# A Minibinder on the Proline Patch of TonB

A proline juts from a short helical turn of our target, TonB from Flavobacterium, with greasy side chains and exposed backbone around it. We approach it with a 65-residue minibinder. Every structure and binding change here is a computer's prediction, not an observation.

Target: MIKKMLFVLALILKANISWSQEITVTKEEVIKEEIVPFPVLEDVPVFPGCEEEARNKKLTCFQEKLSEHISKNFNYPKEARKKKIQGRVSVIFVINAEGKIEIISTKVPEGCELLETEAIRIISLLPKMEPGKFRGETVSTKYLQPIIFNLK

Starting binder: DAERIAFLDWALYQDGAHRFLQLAMRIRPAGDVTPAERREYRRLLRRYFRDFREGKGPIPADMKQ

Co-folded model of the target and the binder:
């Protein structure tokens, strides 16, 4: 009698805990797999070199480090320069929950296709970062970065 | 919350939205924007949110109904 009741109760508790944990994990995984844009974040991803910045300065630091990265790695494609192709290529990338960079979209003006490969290359060289947080939870985040190709 | 996230995600794909998104990032943490920038943000917000509600512009696949 007691062993049977304890066994049944343990199965019910295990099932309820497992179900609740799976629902919670599923919701958290769905939330974490939902990629949120930067303006909703409470904590932006931390670019390497911004770790000691005050919380309210980390966004500015992120943008400055990103700008420095783009400038440092920028190579005007030779064929595009020869053809005098200029433009603004926008790259949408994700900083995932592990802090890794994933490019998910580009916006390339008509006639600027030669610039796209360089814009992608520059962003793909970004270092791993600390991921962002929304409501105290680690989340994947989206960022839109224009890369400007001017010949003067 | 969910509508705001969906709206801002939609905005990532819209032409010329970079300026709007930059302002949105600076205003949200009670950031350092001038009165002129705050007026610009409100103007852009009204235009983009209206377009969003009317289903205009490129729509990411995960936002289709």
């Amino acid at each position: 009698m007691i062993k049977k009741m304890l066994f049944v109760l343990a199965l019910i508790l295990k099932a309820n805990i497992s179900w609740s944990q799976e629902i919670t994990v599923t919701k958290e995984e769905v939330i974490k797999e939902e990629i949120v844009p930067f303006p909703v974040l409470e904590d932006v991803p931390v670019f390497p070199g911004c770790e000691e910045e005050a919380r309210n300065k980390k966004l500015t630091c992120f943008q400055e480090k990103l700008s420095e990265h783009i400038s440092k790695n920028f190579n005007y494609p030779k064929e595009a320069r020869k053809k005098k192709i200029q433009g603004r290529v926008s790259v949408i990338f994700v900083i995932n929950a592990e802090g890794k960079i994933e490019i998910i979209s580009t916006k390339v003006p008509e006639g600027c296709e030669l610039l796209e490969t360089e814009a992608i290359r520059i962003i793909s060289l970004l270092p791993k970062m600390e991921p962002g947080k929304f409501r105290g939870e680690t989340v994947s985040t989206k960022y839109l970065q224009p890369i400007i190709f001017n010949l003067k | 919350d969910a509508e705001r996230i969906a709206f801002l995600d939609w905005a990532l794909y819209q032409d010329g939205a970079h300026r709007f998104l930059q302002l949105a990032m600076r205003i949200r943490p009670a950031g350092d924007v001038t009165p002129a920038e705050r007026r610009e943000y409100r103007r852009l917000l009204r235009r983009y949110f209206r377009d969003f509600r009317e289903g205009k512009g490129p729509i990411p696949a995960d936002m289709k109904q």

That proline is the target's Pro39. Both of the binder's first two helices touch it, and they also reach the target's strands at Ile92 and from Lys142 to Pro146. Each design changes the binder and is compared with the current lead, initially the starting sequence.

## The two helices around Pro39

Problem: What happens to binding when the binder carries L8I+L21S?

Solution: It is predicted to deteriorate. In helix 1, Ile8 keeps leucine's contacts with the target's Pro37 and Pro39 and adds Val40. In helix 2, Ser21 loses a faint touch on target Leu144. Binder Arg4 also loses its hydrogen bond to the target backbone. We cannot separate the two changes.

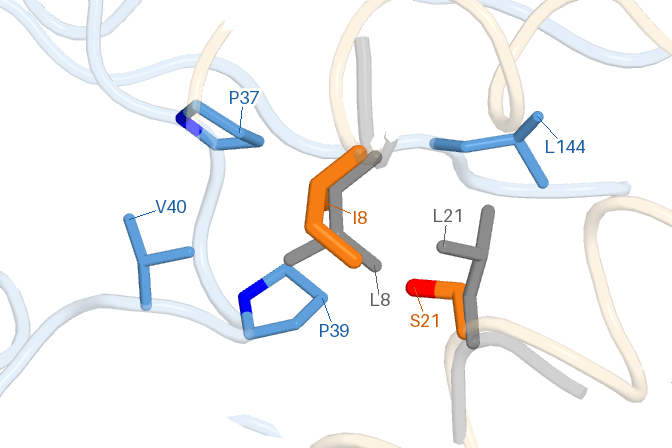
L8I+L21S near target Pro37, Pro39, Val40 and Leu144, with old side chains gray, new ones orange and target residues blue. The close-ups each come from a single predicted structure, whose polar contacts are dashed; the text goes by what most predictions agree on, which may be fewer bonds.

Problem: What is the effect of L12M+P29Y?

Solution: Positive, by prediction. Flexible Met12 retains the target's Lys142 and Leu144 and adds Ile92 and Tyr143. Pro29 had no steady contact, whereas Tyr29 rests against target Val44 and Leu59 and hydrogen-bonds to the backbone of Phe38 and Leu41. Binder Arg28 gains backbone partners too. Either change may contribute, and both enter the current lead.

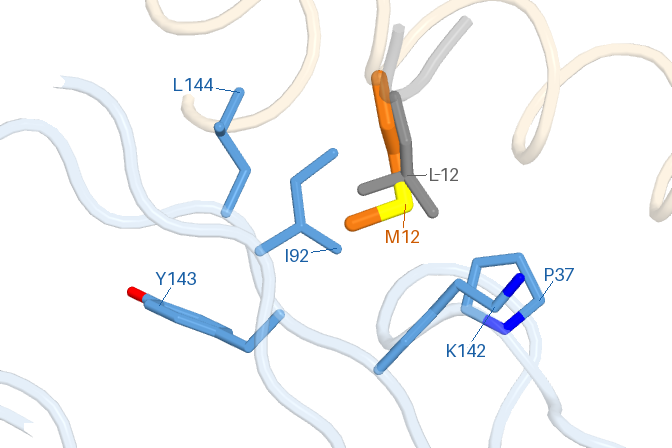
L12M beside target Ile92, Lys142, Tyr143 and Leu144.

## Polar side chains and their neighbours

Problem: Does R4K+R28M leave binding better or worse?

Solution: Worse, in the model. Lys4 lies against target Val40 as arginine did. Arg28, however, hydrogen-bonded to the backbone of the target's Pro39, Val40 and Leu41, and methionine, lacking a side-chain donor, merely grazes Pro39. That loss is the likelier cause, though it is not isolated.

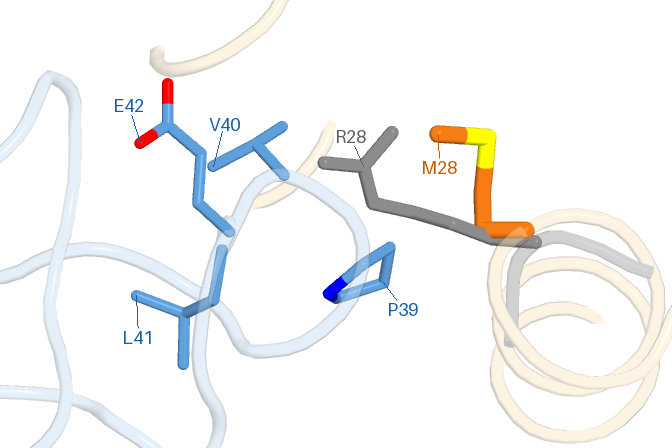
R28M beside target Pro39, Val40 and Leu41.

Problem: In what direction, if any, does D9W+H18W move binding?

Solution: Sharply downward, the prediction says. Trp9 trades a salt bridge with target Lys142 for contact with Ile35 and Pro37. Trp18 keeps histidine's partner, target Pro146, and adds Leu144. The extra greasy surface may not repay the lost charge pair, or the rings may be too bulky.

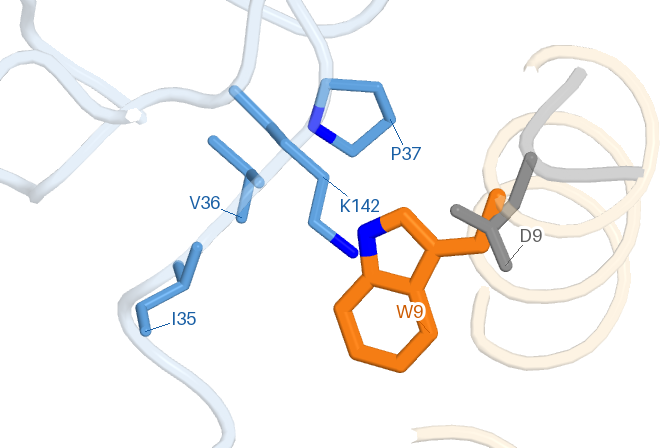
D9W among target Ile35, Pro37 and Lys142.

Problem: What happens to binding with A24L?

Solution: It is predicted to improve. Alanine in helix 2 already touches the target's Pro39, and leucine presumably covers that nonpolar ring more fully. Binder Tyr29 now engages Pro39 as well, while Arg28 gives up some packing. Leu24 joins the current lead.

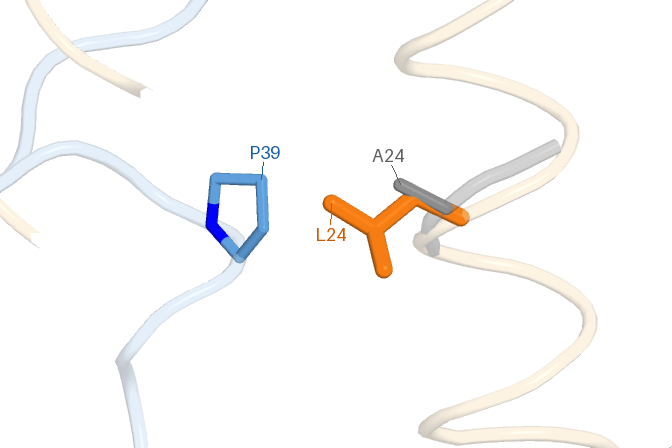
A24L against target Pro39.

Problem: What is the effect of R28K?

Solution: Neutral, as modelled. Lysine makes the same hydrogen bonds to the backbone of target Pro39, Val40 and Leu41, suggesting that either long, positive donor serves. The current lead keeps arginine.

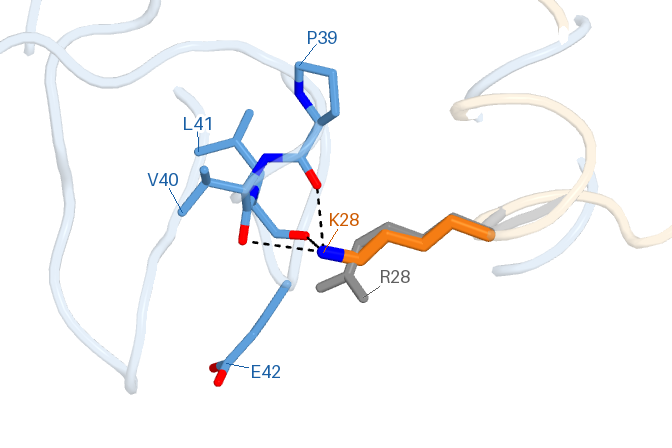
R28K beside target Pro39, Val40 and Leu41.

## The face toward the target's strands

Problem: Does Y13M+M63R leave binding better or worse?

Solution: Much worse, by prediction. Met13 still touches target Ile92 and gains a backbone hydrogen bond with Lys107. Binder position 63, in a loop, has no steady contact either way. Farther off, binder Tyr29 loses its packing against target Phe38 and Pro39. The local contacts do not explain so large a drop.

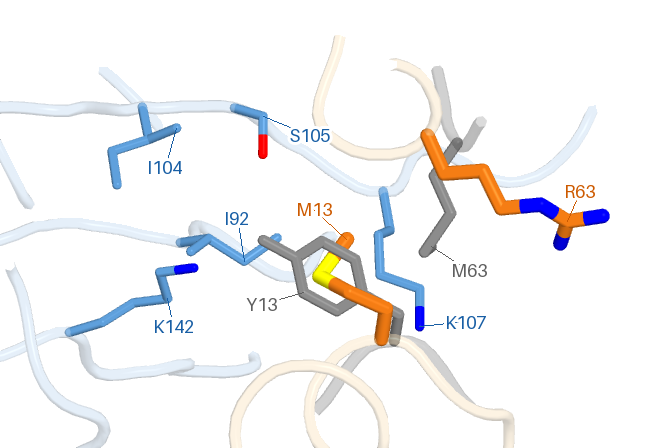
Y13M+M63R with target Ile92, Ile104, Lys107 and Lys142.

Problem: In what direction does I5M+Y13I move binding?

Solution: Downward, in the model. Met5 keeps the target's Pro37, Val40 and Phe134, and Ile13 keeps Ile92. With the partners unchanged, the cause is unclear. The tyrosine ring may fit better, but two changes leave that open.

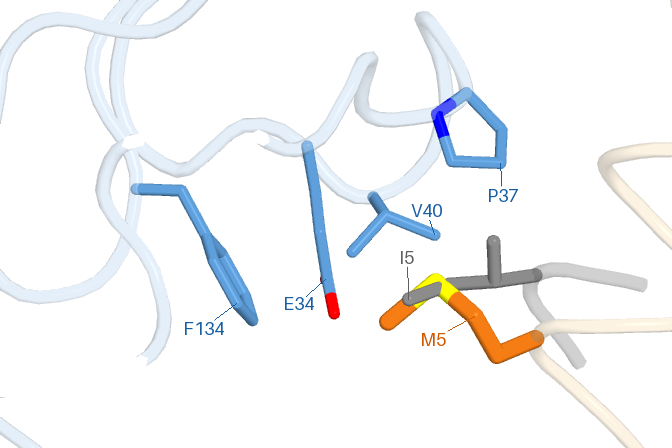
I5M near target Pro37, Val40 and Phe134.

Problem: What happens to binding with H18Q?

Solution: It probably deteriorates, according to the prediction. His18 rests on the target's Pro146, while glutamine only brushes Pro146 and Arg88. Along the same helix, binder Gln22 loses its hydrogen bond to target Gln63, and Leu24 leaves Pro39. A flat ring against the proline may steady this helix.

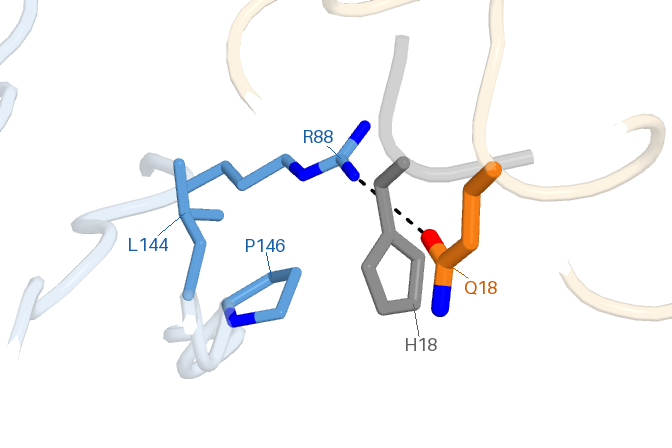
H18Q near target Arg88, Leu144 and Pro146.

Problem: What is the effect of M12R+Y13W?

Solution: Strongly negative, as computed. The model cannot place this binder reliably, so its contacts are unknown. Arginine would bring positive charge to methionine's largely greasy niche beside target Lys142, and tryptophan might crowd Ile92, but both ideas are conjecture.

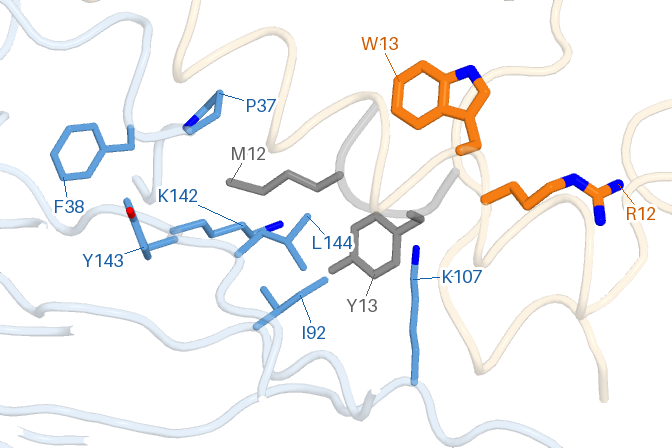
M12R+Y13W laid onto the current lead's pose, near target Ile92, Lys142 and Tyr143.

## Helix 2 and the binder's loops

Problem: Does Y29F leave binding better or worse?

Solution: Neither; predicted binding looks about equal. Without the hydroxyl, three hydrogen bonds to the target backbone disappear, yet the ring still meets target Phe38, Pro39, Leu41, Val44 and Leu59. Packing therefore seems to matter more than those bonds. Tyrosine stays.

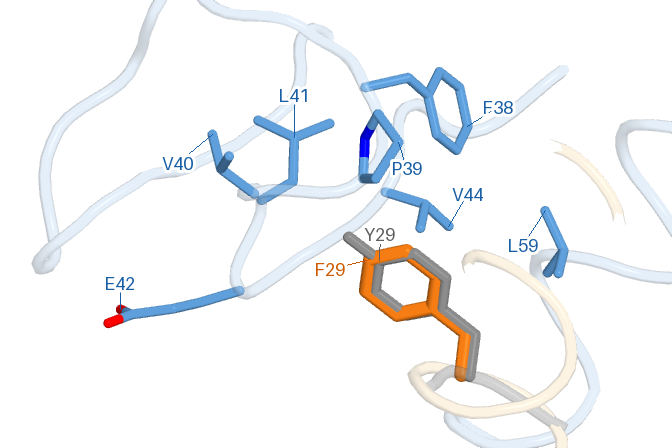
Y29F among target Phe38, Pro39, Leu41, Val44 and Leu59.

Problem: In what direction does M25Q+D32R move binding?

Solution: Downward, by prediction. Met25 touches the target's Phe38, Pro39, Leu59 and Tyr143, and glutamine keeps only the first two. Binder loop position 32 has no steady partner before or after. A polar amide in a greasy pocket is the natural suspect, although Arg32 could contribute.

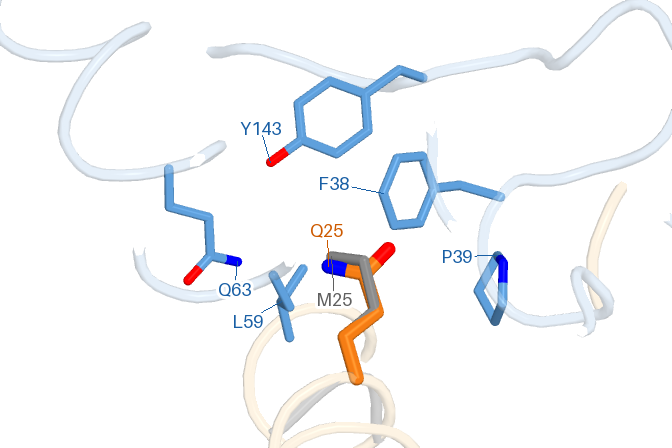
M25Q among target Phe38, Pro39, Leu59 and Tyr143.

Problem: What happens to binding with Y29L?

Solution: It is expected to deteriorate. Leucine holds the target's Val44 and Leu59 but loses Phe38, Pro39 and Leu41. Since phenylalanine keeps all five, the site appears to need an aromatic ring's reach as well as its greasiness.

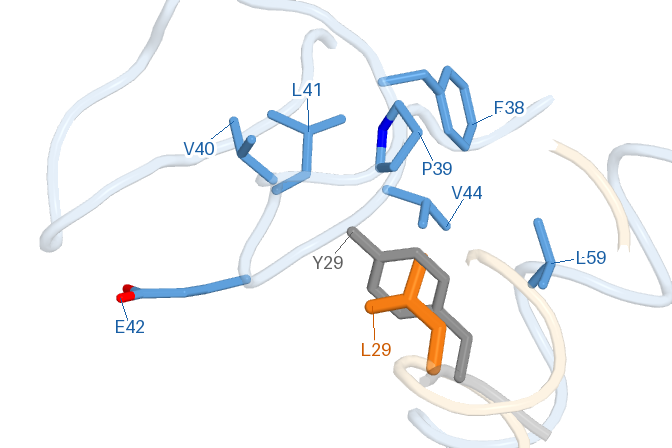
Y29L among target Phe38, Pro39, Leu41, Val44 and Leu59.

Problem: What is the effect of L21M+K64E?

Solution: Neutral, in the model. Leu21 only skims target Pro39 and Leu144, whereas Met21 settles against Pro39. The charge reversal at binder position 64 has no steady target partner. The added contact brings no evident net gain, and neither change is kept.

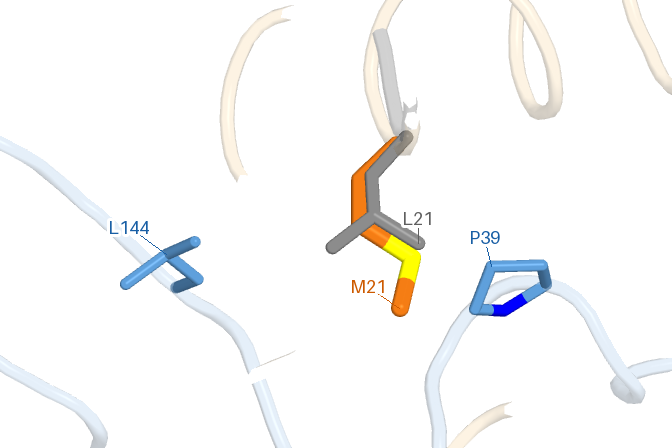
L21M near target Pro39 and Leu144.

Problem: Does M25F+R28K leave binding better or worse?

Solution: Far worse, as predicted. Lys28 preserves its hydrogen bonds, but Phe25 loses target Tyr143 and the binder shifts, parting its Gln22 from target Gln63 and its Leu24 from Pro39. R28K alone is neutral, which points to Phe25. A rigid ring probably cannot follow the pocket as methionine does.

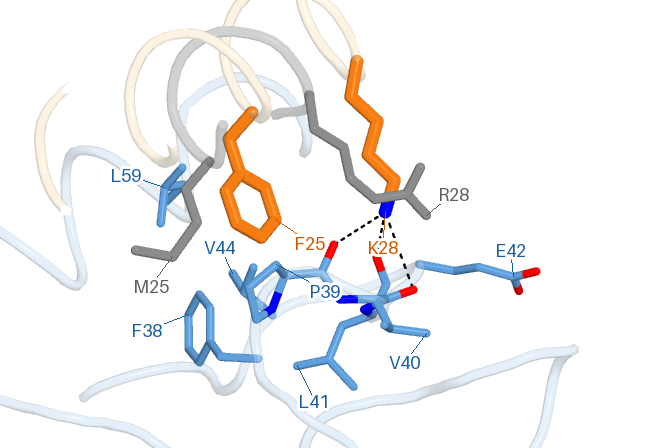
M25F+R28K near target Phe38, Pro39, Val40, Leu41 and Leu59.

Problem: In what direction does Y29N move binding?

Solution: Steeply downward, by prediction. Asparagine loses tyrosine's packing and backbone hydrogen bonds, making only glancing contact with target Asn56 and Leu59. Binder Met25 also lets go of target Tyr143. The order at position 29, aromatic above leucine above asparagine, suggests a need for broad nonpolar coverage.

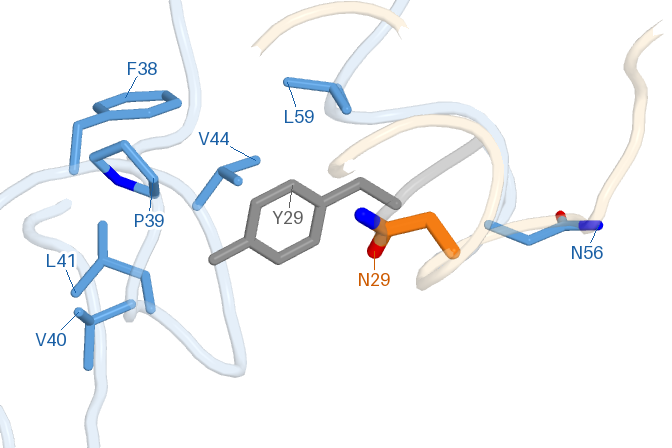
Y29N near target Phe38, Pro39, Asn56 and Leu59.

Problem: What happens to binding with Q22N+I59P?

Solution: It is predicted to improve. Asn22 keeps the hydrogen bond to target Gln63 with a shorter side chain. Binder position 59 has no steady target contact as either residue. A less mobile amide or a stiffer loop could help, but the contacts do not show why the pair gains. Both changes enter the current lead.

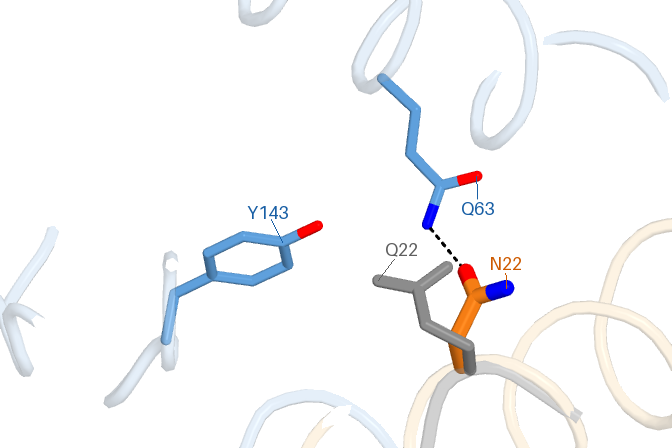
Q22N beside target Gln63 and Tyr143.

## The whole interface

The best design carries L12M+Q22N+A24L+P29Y+I59P. It is predicted to bind far better than the start, with a confidently modelled interface.

Final binder: DAERIAFLDWAMYQDGAHRFLNLLMRIRYAGDVTPAERREYRRLLRRYFRDFREGKGPPPADMKQ

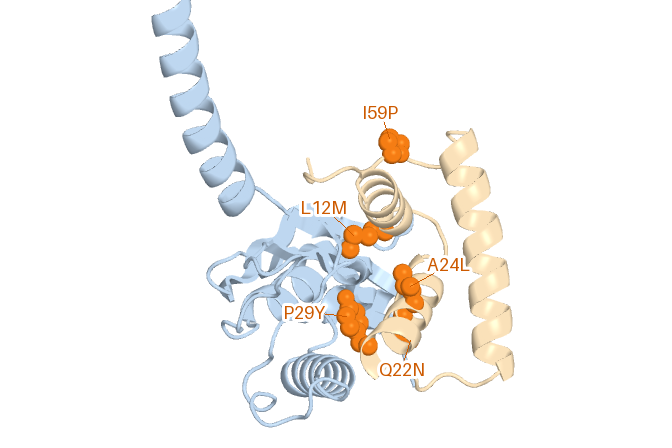
The final complex, with the target pale blue, the binder pale orange and side chains that differ from the start as orange spheres.

What does this target want? Around its Pro39, the predictions favor leucine at binder position 24, flexible methionine at 25 and an aromatic ring at 29. At 28, arginine or lysine supplies donors to the target backbone. His18 suits the target's Pro146, and an amide at 22 reaches its Gln63.

Along the target's strands, the predictions favor Asp9 paired with Lys142, Met12 among the neighbouring greasy side chains and Tyr13 against Ile92, although these positions are only tested in pairs.

They disfavor smaller, nonaromatic residues at 29 and glutamine at 18. With less certainty, they also warn against a polar or aromatic residue at 25, losing the donor at 28 or the acid at 9, and adding charge and bulk at 12 and 13.